Fitting a nanobody to the cyanophage Pam3 gp18 domain

A surface that mixes oily side chains with charged groups and exposed backbone poses a chemical problem: a binder must cover the nonpolar parts without burying polar groups that have no partner. The site on the cyanophage baseplate Pam3 plug gp18 domain-containing protein was such a surface, formed from strands, a helix, loops and both ends of the chain. The binder was a nanobody. All structures and outcomes here were computed rather than measured, with each effect judged by comparing predicted interfaces.

Target sequence: MQAINLNPVPNQSIAFNVDGAYWQVHLFQSLAFVCADVTRNGVALVTGVRCFVGQPLIPYSYLSEPNFGNFVFDNEVDWRNFGTSCNLFYLEKKETEQFELLRLNGGASTV

Starting nanobody: QVQLVESGGGLVQPGRSLRLSCAASGYTLRGSYSAWYRQAPGKQRELVASIYLSFLINYADSVKGRFTISRDNGKNTVYLQMNSLKPEDTAVYYCNVGFGEYWGQGTQVTVSS

In silico complex, binder last:
Amino acid sequence: MQAINLNPVPNQSIAFNVDGAYWQVHLFQSLAFVCADVTRNGVALVTGVRCFVGQPLIPYSYLSEPNFGNFVFDNEVDWRNFGTSCNLFYLEKKETEQFELLRLNGGASTV
Amino acid sequence: QVQLVESGGGLVQPGRSLRLSCAASGYTLRGSYSAWYRQAPGKQRELVASIYLSFLINYADSVKGRFTISRDNGKNTVYLQMNSLKPEDTAVYYCNVGFGEYWGQGTQVTVSS
Repeated sequence: MQAINLNPVPNQSIAFNVDGAYWQVHLFQSLAFVCADVTRNGVALVTGVRCFVGQPLIPYSYLSEPNFGNFVFDNEVDWRNFGTSCNLFYLEKKETEQFELLRLNGGASTV
Repeated sequence: QVQLVESGGGLVQPGRSLRLSCAASGYTLRGSYSAWYRQAPGKQRELVASIYLSFLINYADSVKGRFTISRDNGKNTVYLQMNSLKPEDTAVYYCNVGFGEYWGQGTQVTVSS
């Protein structure tokens, strides 16, 4: 997994290369929520998704066979805490699968 | 070269508390999977507690409400606070990070009068 550098501001657009792709993420405060737009290699995957701790930004129900990972916040989502206690992580596809397995296995690793 | 160093084990009386520490070097714990496992003589190694992404926390049923896992990212250290210790908690406790990729050497906990 890779930590994504965020600024503690209510609106930002960031672009970066991870997992062999060019990603663009737009994070913005909309009323009570931080929302996200996520683009991979010029293809919009989600627009205006509400951000919550532990909820992957890209809902796989919109994608038949994703060959890429996802983004997860590691703490309560508040733009004031970006880069300190609230961080965004990119999980590769294998790590995203392990994330779901942990929820099913009561936290045991698959050694 | 990843190293995990467990500490804080020892001999204690039932009902007392211990705090285990696992200090990592060569591996960043922030956001990563960390767990405590234990193995008593003649038994299989079992999960005690795990933490992933600061919020996905799990406990074995036998330790729920008594044990607490936490992580200090500034110290790159994962902790196990063990309260109300019982003789059945006697085991070697192992730190695990990276979904089973790295293991510590273990620290002995003995709960006995």

Residues are numbered sequentially along each chain, not by an antibody scheme. In the starting model, the nanobody's second binding loop, CDR2, gathered Y52, L53, F55 and L56 around target F99 on the helix. CDR1 reached target N87 and L102, CDR3 lay against the helix, and framework residues met the target's C-terminal tail.

With G31Q in place, the first round's binder was predicted to underperform the starting design. Binder G31, in CDR1, had only brushed target M1 and F89, and the glutamine variant could not be placed reliably. The loop may have needed glycine's small size or backbone freedom, and the glycine was kept.

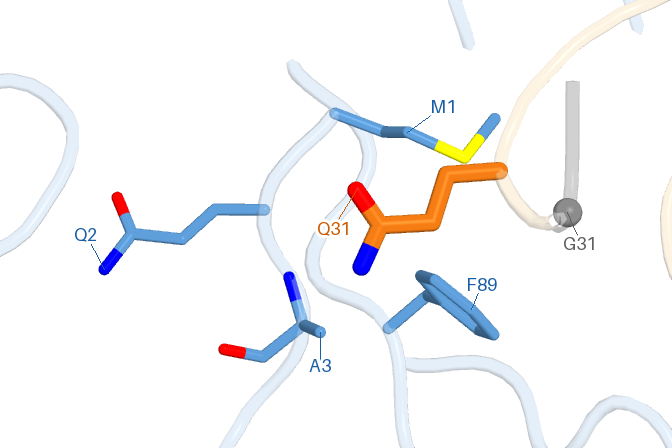
G31Q laid onto the earlier design's pose, with the old residue in gray, the new side chain in orange and target M1, Q2, A3 and F89 in blue. These views use one predicted model apiece and draw its polar contacts as dashes; the text goes by what most predictions agree on, which may be fewer bonds.

Under G31L+F55Y, the modelled interface became weaker. Leucine added bulk in CDR1, while tyrosine added a hydroxyl to a CDR2 ring that had rested on target V53, G54, V72, D74 and F99. No dependable pose emerged, so neither mutation could be blamed individually, and both were dropped.

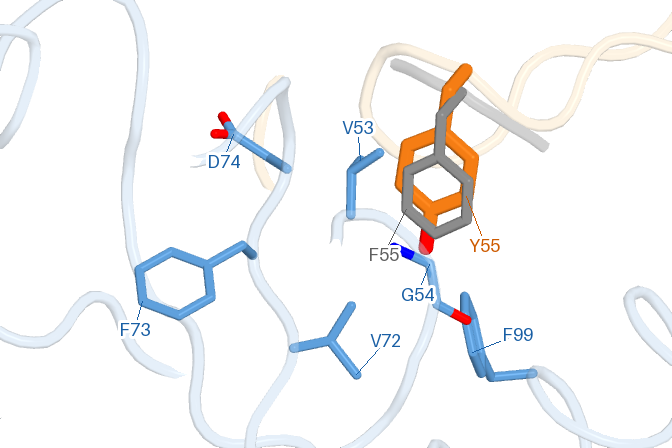
F55Y beside target V53, G54, V72, F73, D74 and F99.

Given R30G, the variant was expected to bind about as well as the starting design. Removing this CDR1 arginine gave up a hydrogen bond to target N87 and left no steady contact, which suggested that the bond was worth little. The starting design remained the best so far.

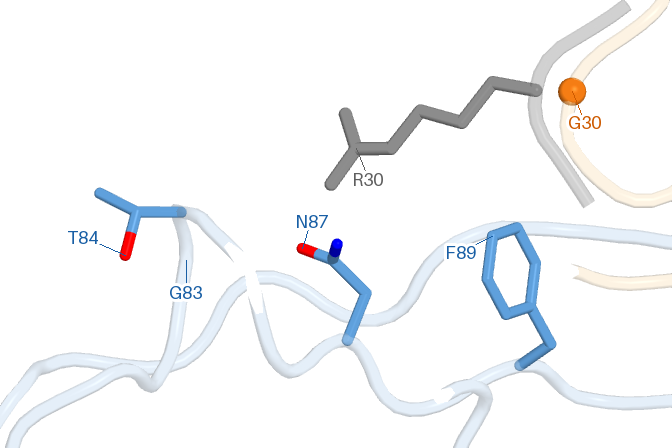
R30G near target G83, T84, N87 and F89.

With R30T, the predicted grip was about the same. The short, polar threonine also lacked the bond to target N87 and merely grazed target F89. Arginine again seemed dispensable, but threonine offered no advantage and was not retained.

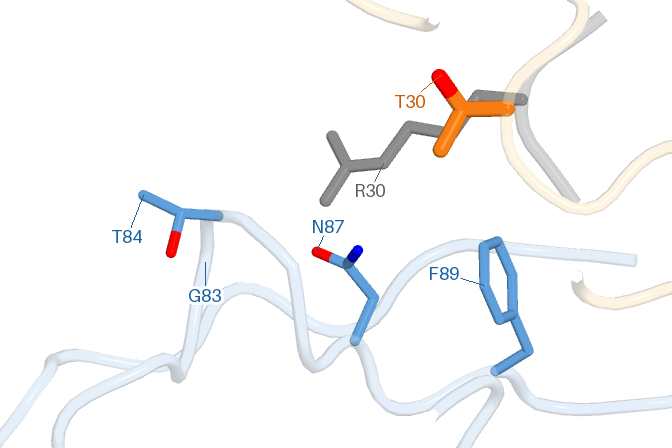
R30T near target G83, T84, N87 and F89.

The next round, R30F+Y52L, gave a computed improvement on the starting design. Binder F30 lay against target A3, N87 and F89, trading a hydrogen bond for broader packing. In CDR2, L52 kept the tyrosine's contact with target F99 but lost target M1 and L102. Elsewhere, binder S54 gained a hydrogen bond to the backbone of target D74, binder F99 reached target E95, and binder L53 left target M1. Covering target F89 with a nonpolar group plausibly helped, although the credit could not be divided. Both mutations were carried forward.

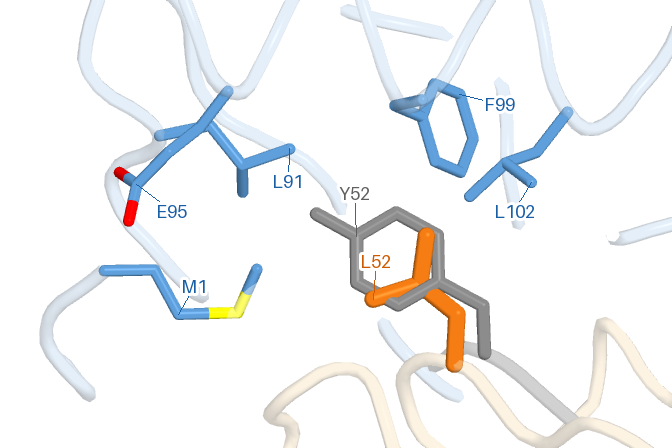
Y52L among target M1, L91, E95, F99 and L102.

With L52M+N58Y in place, the binder was predicted to outperform the best design so far. Where leucine had met only target F99, methionine also reached target M1, L91 and L102. Its flexible, unbranched chain seemed suited to this nonpolar space between strand and helix. Further along CDR2, Y58 lay on target G107 and A108, whereas asparagine had lain on G106 and G107, and framework L47 moved from target A108 to S109. Either mutation could have supplied the gain, and both were kept.

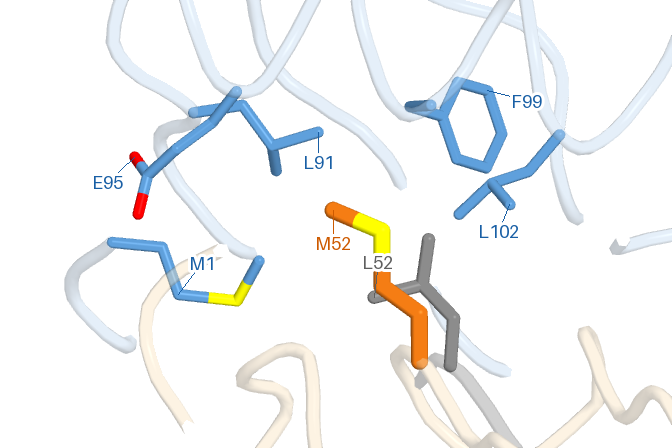
L52M among target M1, L91, E95, F99 and L102.

Under S32L, the computed interface weakened. This CDR1 serine had skimmed target M1, and leucine pressed against both M1 and E95. Binder F30 gained target M1 and Q2 but lost N87, and binder L47 lost target S109. A nonpolar group against the glutamate may have hindered its hydration without offering a hydrogen bond in return. Serine stayed.

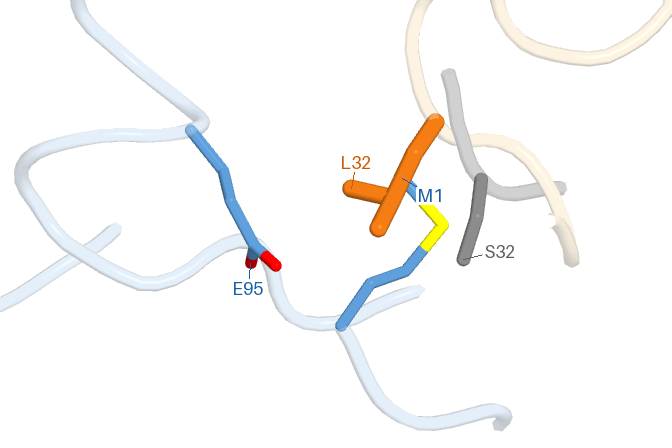
S32L beside target M1 and E95.

Given F30R+G31A, the variant was expected to fall short of the best design so far. The restored arginine touched target F89 but lacked phenylalanine's contacts with target A3 and N87, while alanine settled against the same target ring. Lost packing at binder position 30, the loss of glycine at 31, or both could have been responsible. The pair was discarded.

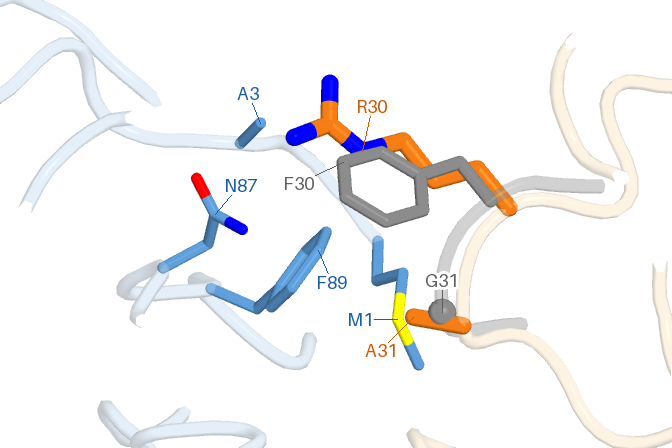
F30R+G31A near target M1, A3, N87 and F89.

With Y33Q+F99Y, the predicted grip was far worse. Binder Y33 in CDR1 had rested on target L102 and S109, and binder F99 in CDR3 on target Q98 and L102. Both replacements put more polar groups near that target leucine, which may have been costly, but the pose was too uncertain to show new contacts. Neither was kept.

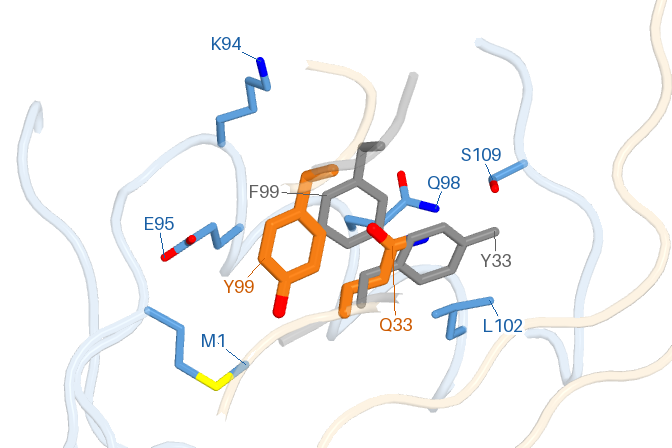
Y33Q+F99Y with target M1, K94, E95, Q98, L102 and S109.

The round with Y33H brought essentially no change in predicted binding. The smaller histidine ring made only glancing contact with target L102 and S109, so close packing by the tyrosine appeared not to be essential. With nothing gained, binder Y33 remained.

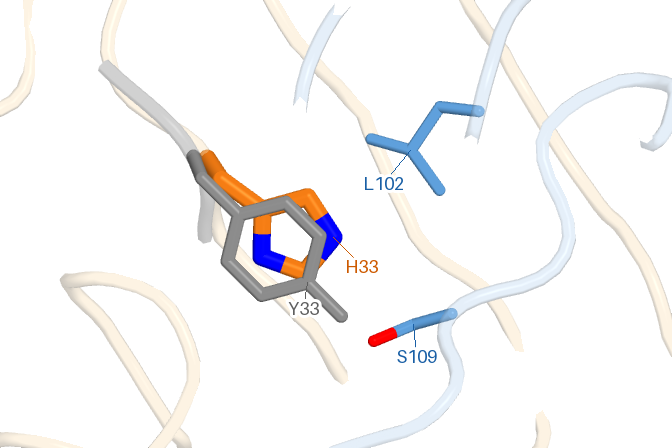
Y33H beside target L102 and S109.

With G31L+S50F in place, the binder was predicted to underperform the best design so far by a wide margin. Binder S50, in CDR2, had formed a hydrogen bond to the backbone of target G107. A phenylalanine side chain could not make that bond and might have crowded the tail, while leucine again replaced the glycine near target M1 and F89. Without a trustworthy pose these causes remained conjecture, and the pair was rejected.

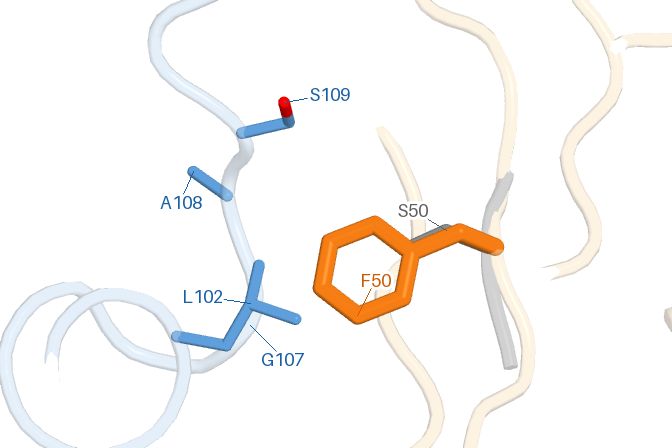
S50F laid onto the earlier design's pose, with target L102, G107, A108 and S109.

Under Y33D+F99V, the modelled interface became weaker. Aspartate only brushed target M1, Q98 and L102, and valine met target E95 and Q98 without reaching L102. Binder M52 gained target E95 and Q98, binder Y58 left target G107 and A108 for L102, and binder L47 lost target S109. Stripping both rings from target L102 and placing a charge nearby probably cost more than the rearrangement recovered. Neither mutation went forward.

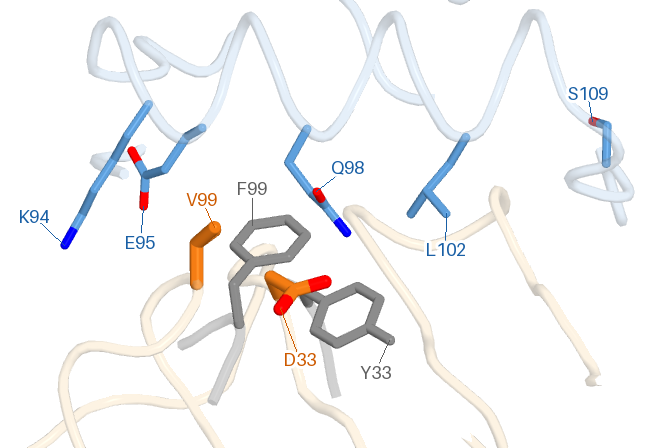
Y33D+F99V with target K94, E95, Q98, L102 and S109.

Given L53Y, the variant was expected to fall far short of the best design so far. This CDR2 leucine had by now been nestled among target M1, V72, D74, F89 and F99, a largely nonpolar hollow. The tyrosine variant had no reliable placement, but a long, rigid ring with a polar tip may simply not have fitted. Leucine was retained.

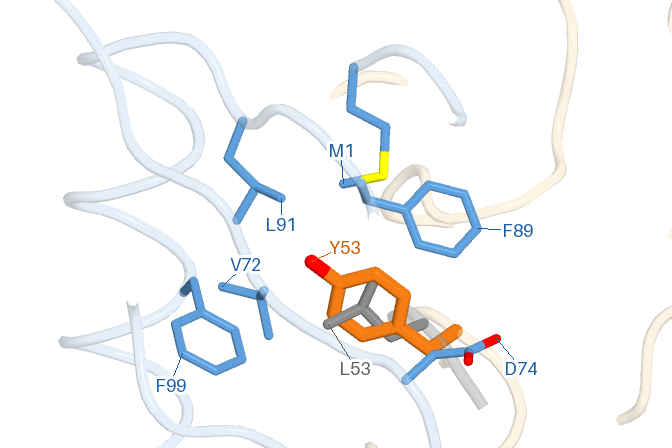
L53Y laid onto the earlier design's pose, among target M1, V72, D74, F89, L91 and F99.

With F30L, the binder was predicted to grip the target better. Leucine kept target A3 and F89, gave up N87, and reached M1 and Q2 at the target's N terminus. Binder F99 also gained target V111. Since glycine and threonine had earlier only matched arginine, the position seemed to reward a nonpolar side chain of moderate size, with no need for a ring. This variant became the best design so far.

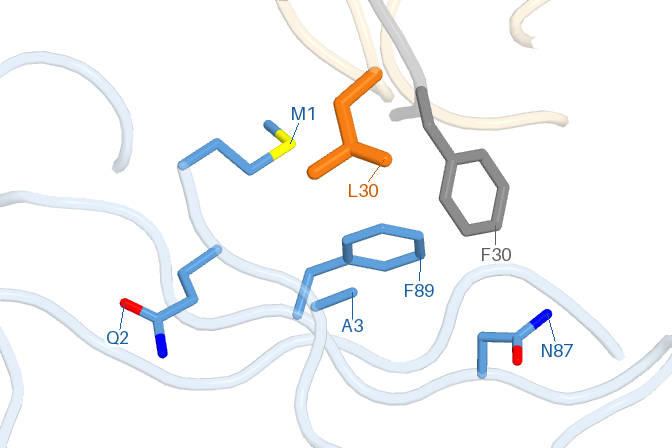
F30L among target M1, Q2, A3, N87 and F89.

The round with G98Q left computed binding about where it had been. In CDR3, the glycine had scarcely met target Q98, whereas the new glutamine lay against target E95 and hydrogen-bonded to it. That bond may only have repaid the cost of displacing water and ordering a flexible side chain. The mutation was not adopted.

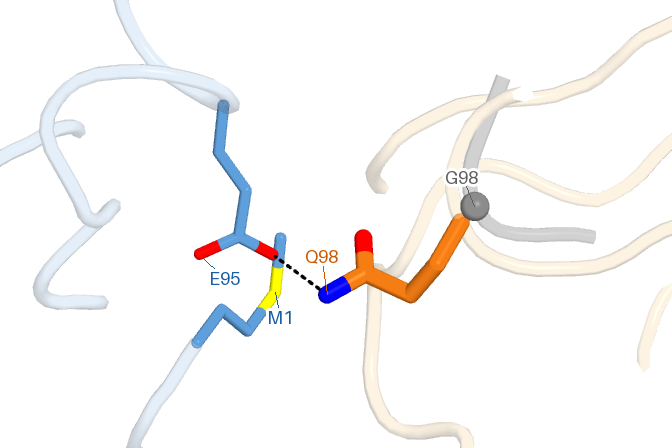
G98Q near target M1 and E95.

With F99W+G100F in place, the binder was predicted to underperform the best design so far. Tryptophan touched the same target residues as phenylalanine had, Q98, L101, L102 and V111, and binder F100 turned a faint contact with target V111 into a firm one. The contacts did not explain the loss, although the added bulk might have strained CDR3. Both mutations were set aside.

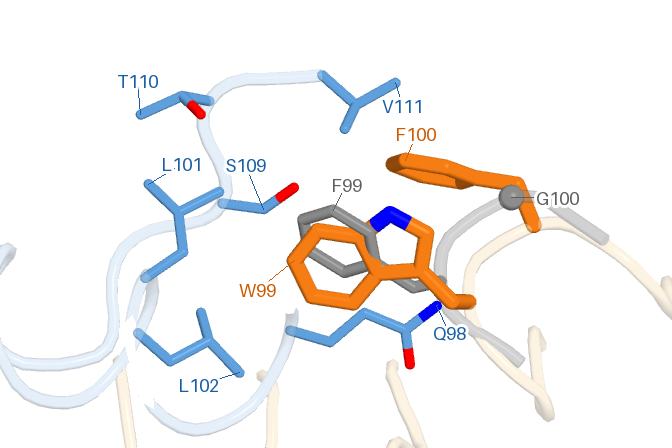
F99W+G100F with target Q98, L101, L102, S109, T110 and V111.

Under S54P+F55Y, the modelled interface became much weaker. Proline pressed on target D74, which serine had only grazed in the best design so far. Tyrosine kept the ring's contacts with target V53, G54, D74 and F99 and added hydrogen bonds to the backbone of target G54 and F73. The pose shifted, however, so that binder L30 lost target M1 and Q2 and binder F99 lost target V111. Local gains in CDR2 apparently came at the expense of the other loops, and the pair was dropped.

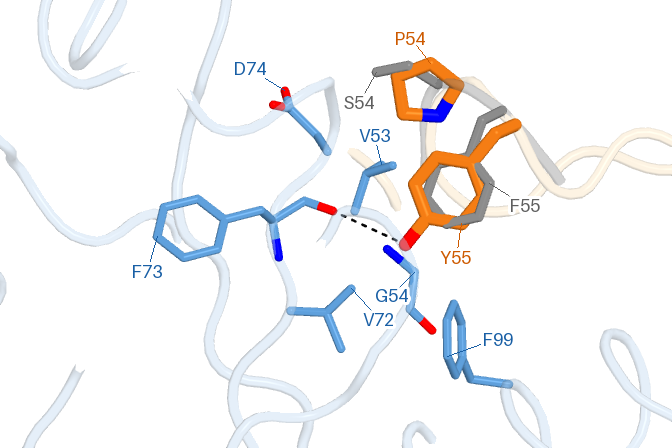
S54P+F55Y beside target V53, G54, V72, F73, D74 and F99.

Given F55I, the variant was expected to surpass the best design so far in binding the target. Isoleucine held on to target V53, D74 and F99 and let go of target G54. The contacts alone did not account for the gain, but a compact, branched side chain may have sat more comfortably there than a ring. The mutation was kept.

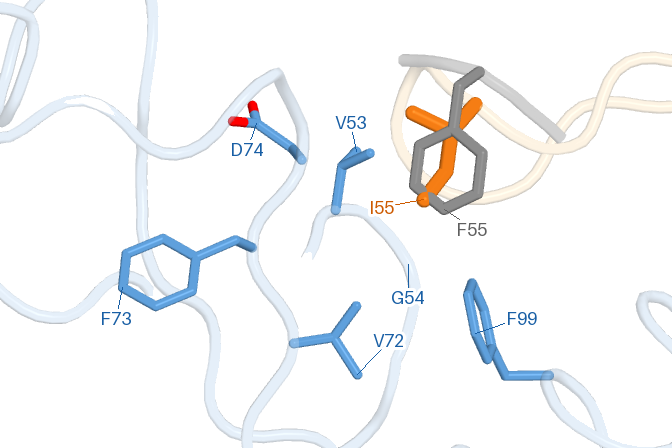
F55I beside target V53, G54, V72, F73, D74 and F99.

That variant was the best overall. It differed from the start by R30L+Y52M+F55I+N58Y and was predicted to bind far better, with a confidently modelled interface.

Final nanobody: QVQLVESGGGLVQPGRSLRLSCAASGYTLLGSYSAWYRQAPGKQRELVASIMLSILIYYADSVKGRFTISRDNGKNTVYLQMNSLKPEDTAVYYCNVGFGEYWGQGTQVTVSS

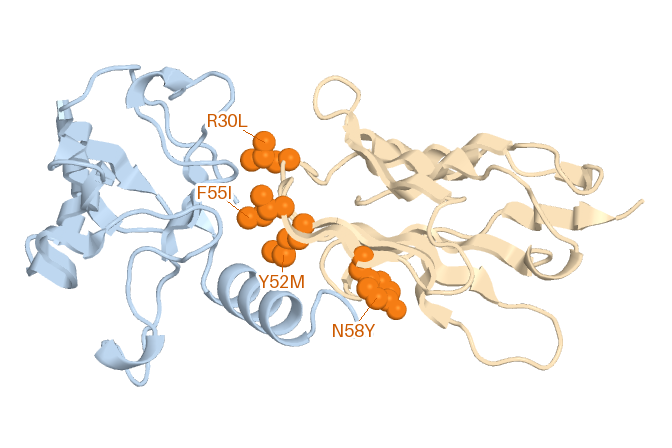
The whole final complex, with the target in pale blue, the binder in pale orange and the side chains that differ from the start as orange spheres.

The predictions favored a binder whose CDR2 carried the interface with aliphatic side chains around target F99. These were a flexible methionine at 52, which ended against target E95, Q98, F99 and L102, leucines at 53 and 56, and isoleucine at 55. On the flanks, binder L30 covered the target's N terminus and F89, and binder F99 spanned the helix and tail. Binder Y58, introduced only together with M52, joined framework Y37, L47 and W103 along that tail. Small polar residues completed the final model, with binder S32 hydrogen-bonded to target E95 and binder S54 to the backbone of target D74.

The predictions disfavored glutamine in place of the binder's glycine at 31, leucine at 32 and especially tyrosine at 53. Paired mutations also argued, less specifically, against added bulk at 31, 50, 99 and 100, proline at 54, tyrosine at 55, and replacing the rings at 33 and 99 together. Overall, they favored well-fitted nonpolar side chains of moderate size, while extra bulk or an extra hydrogen bond gave no assurance of better predicted binding.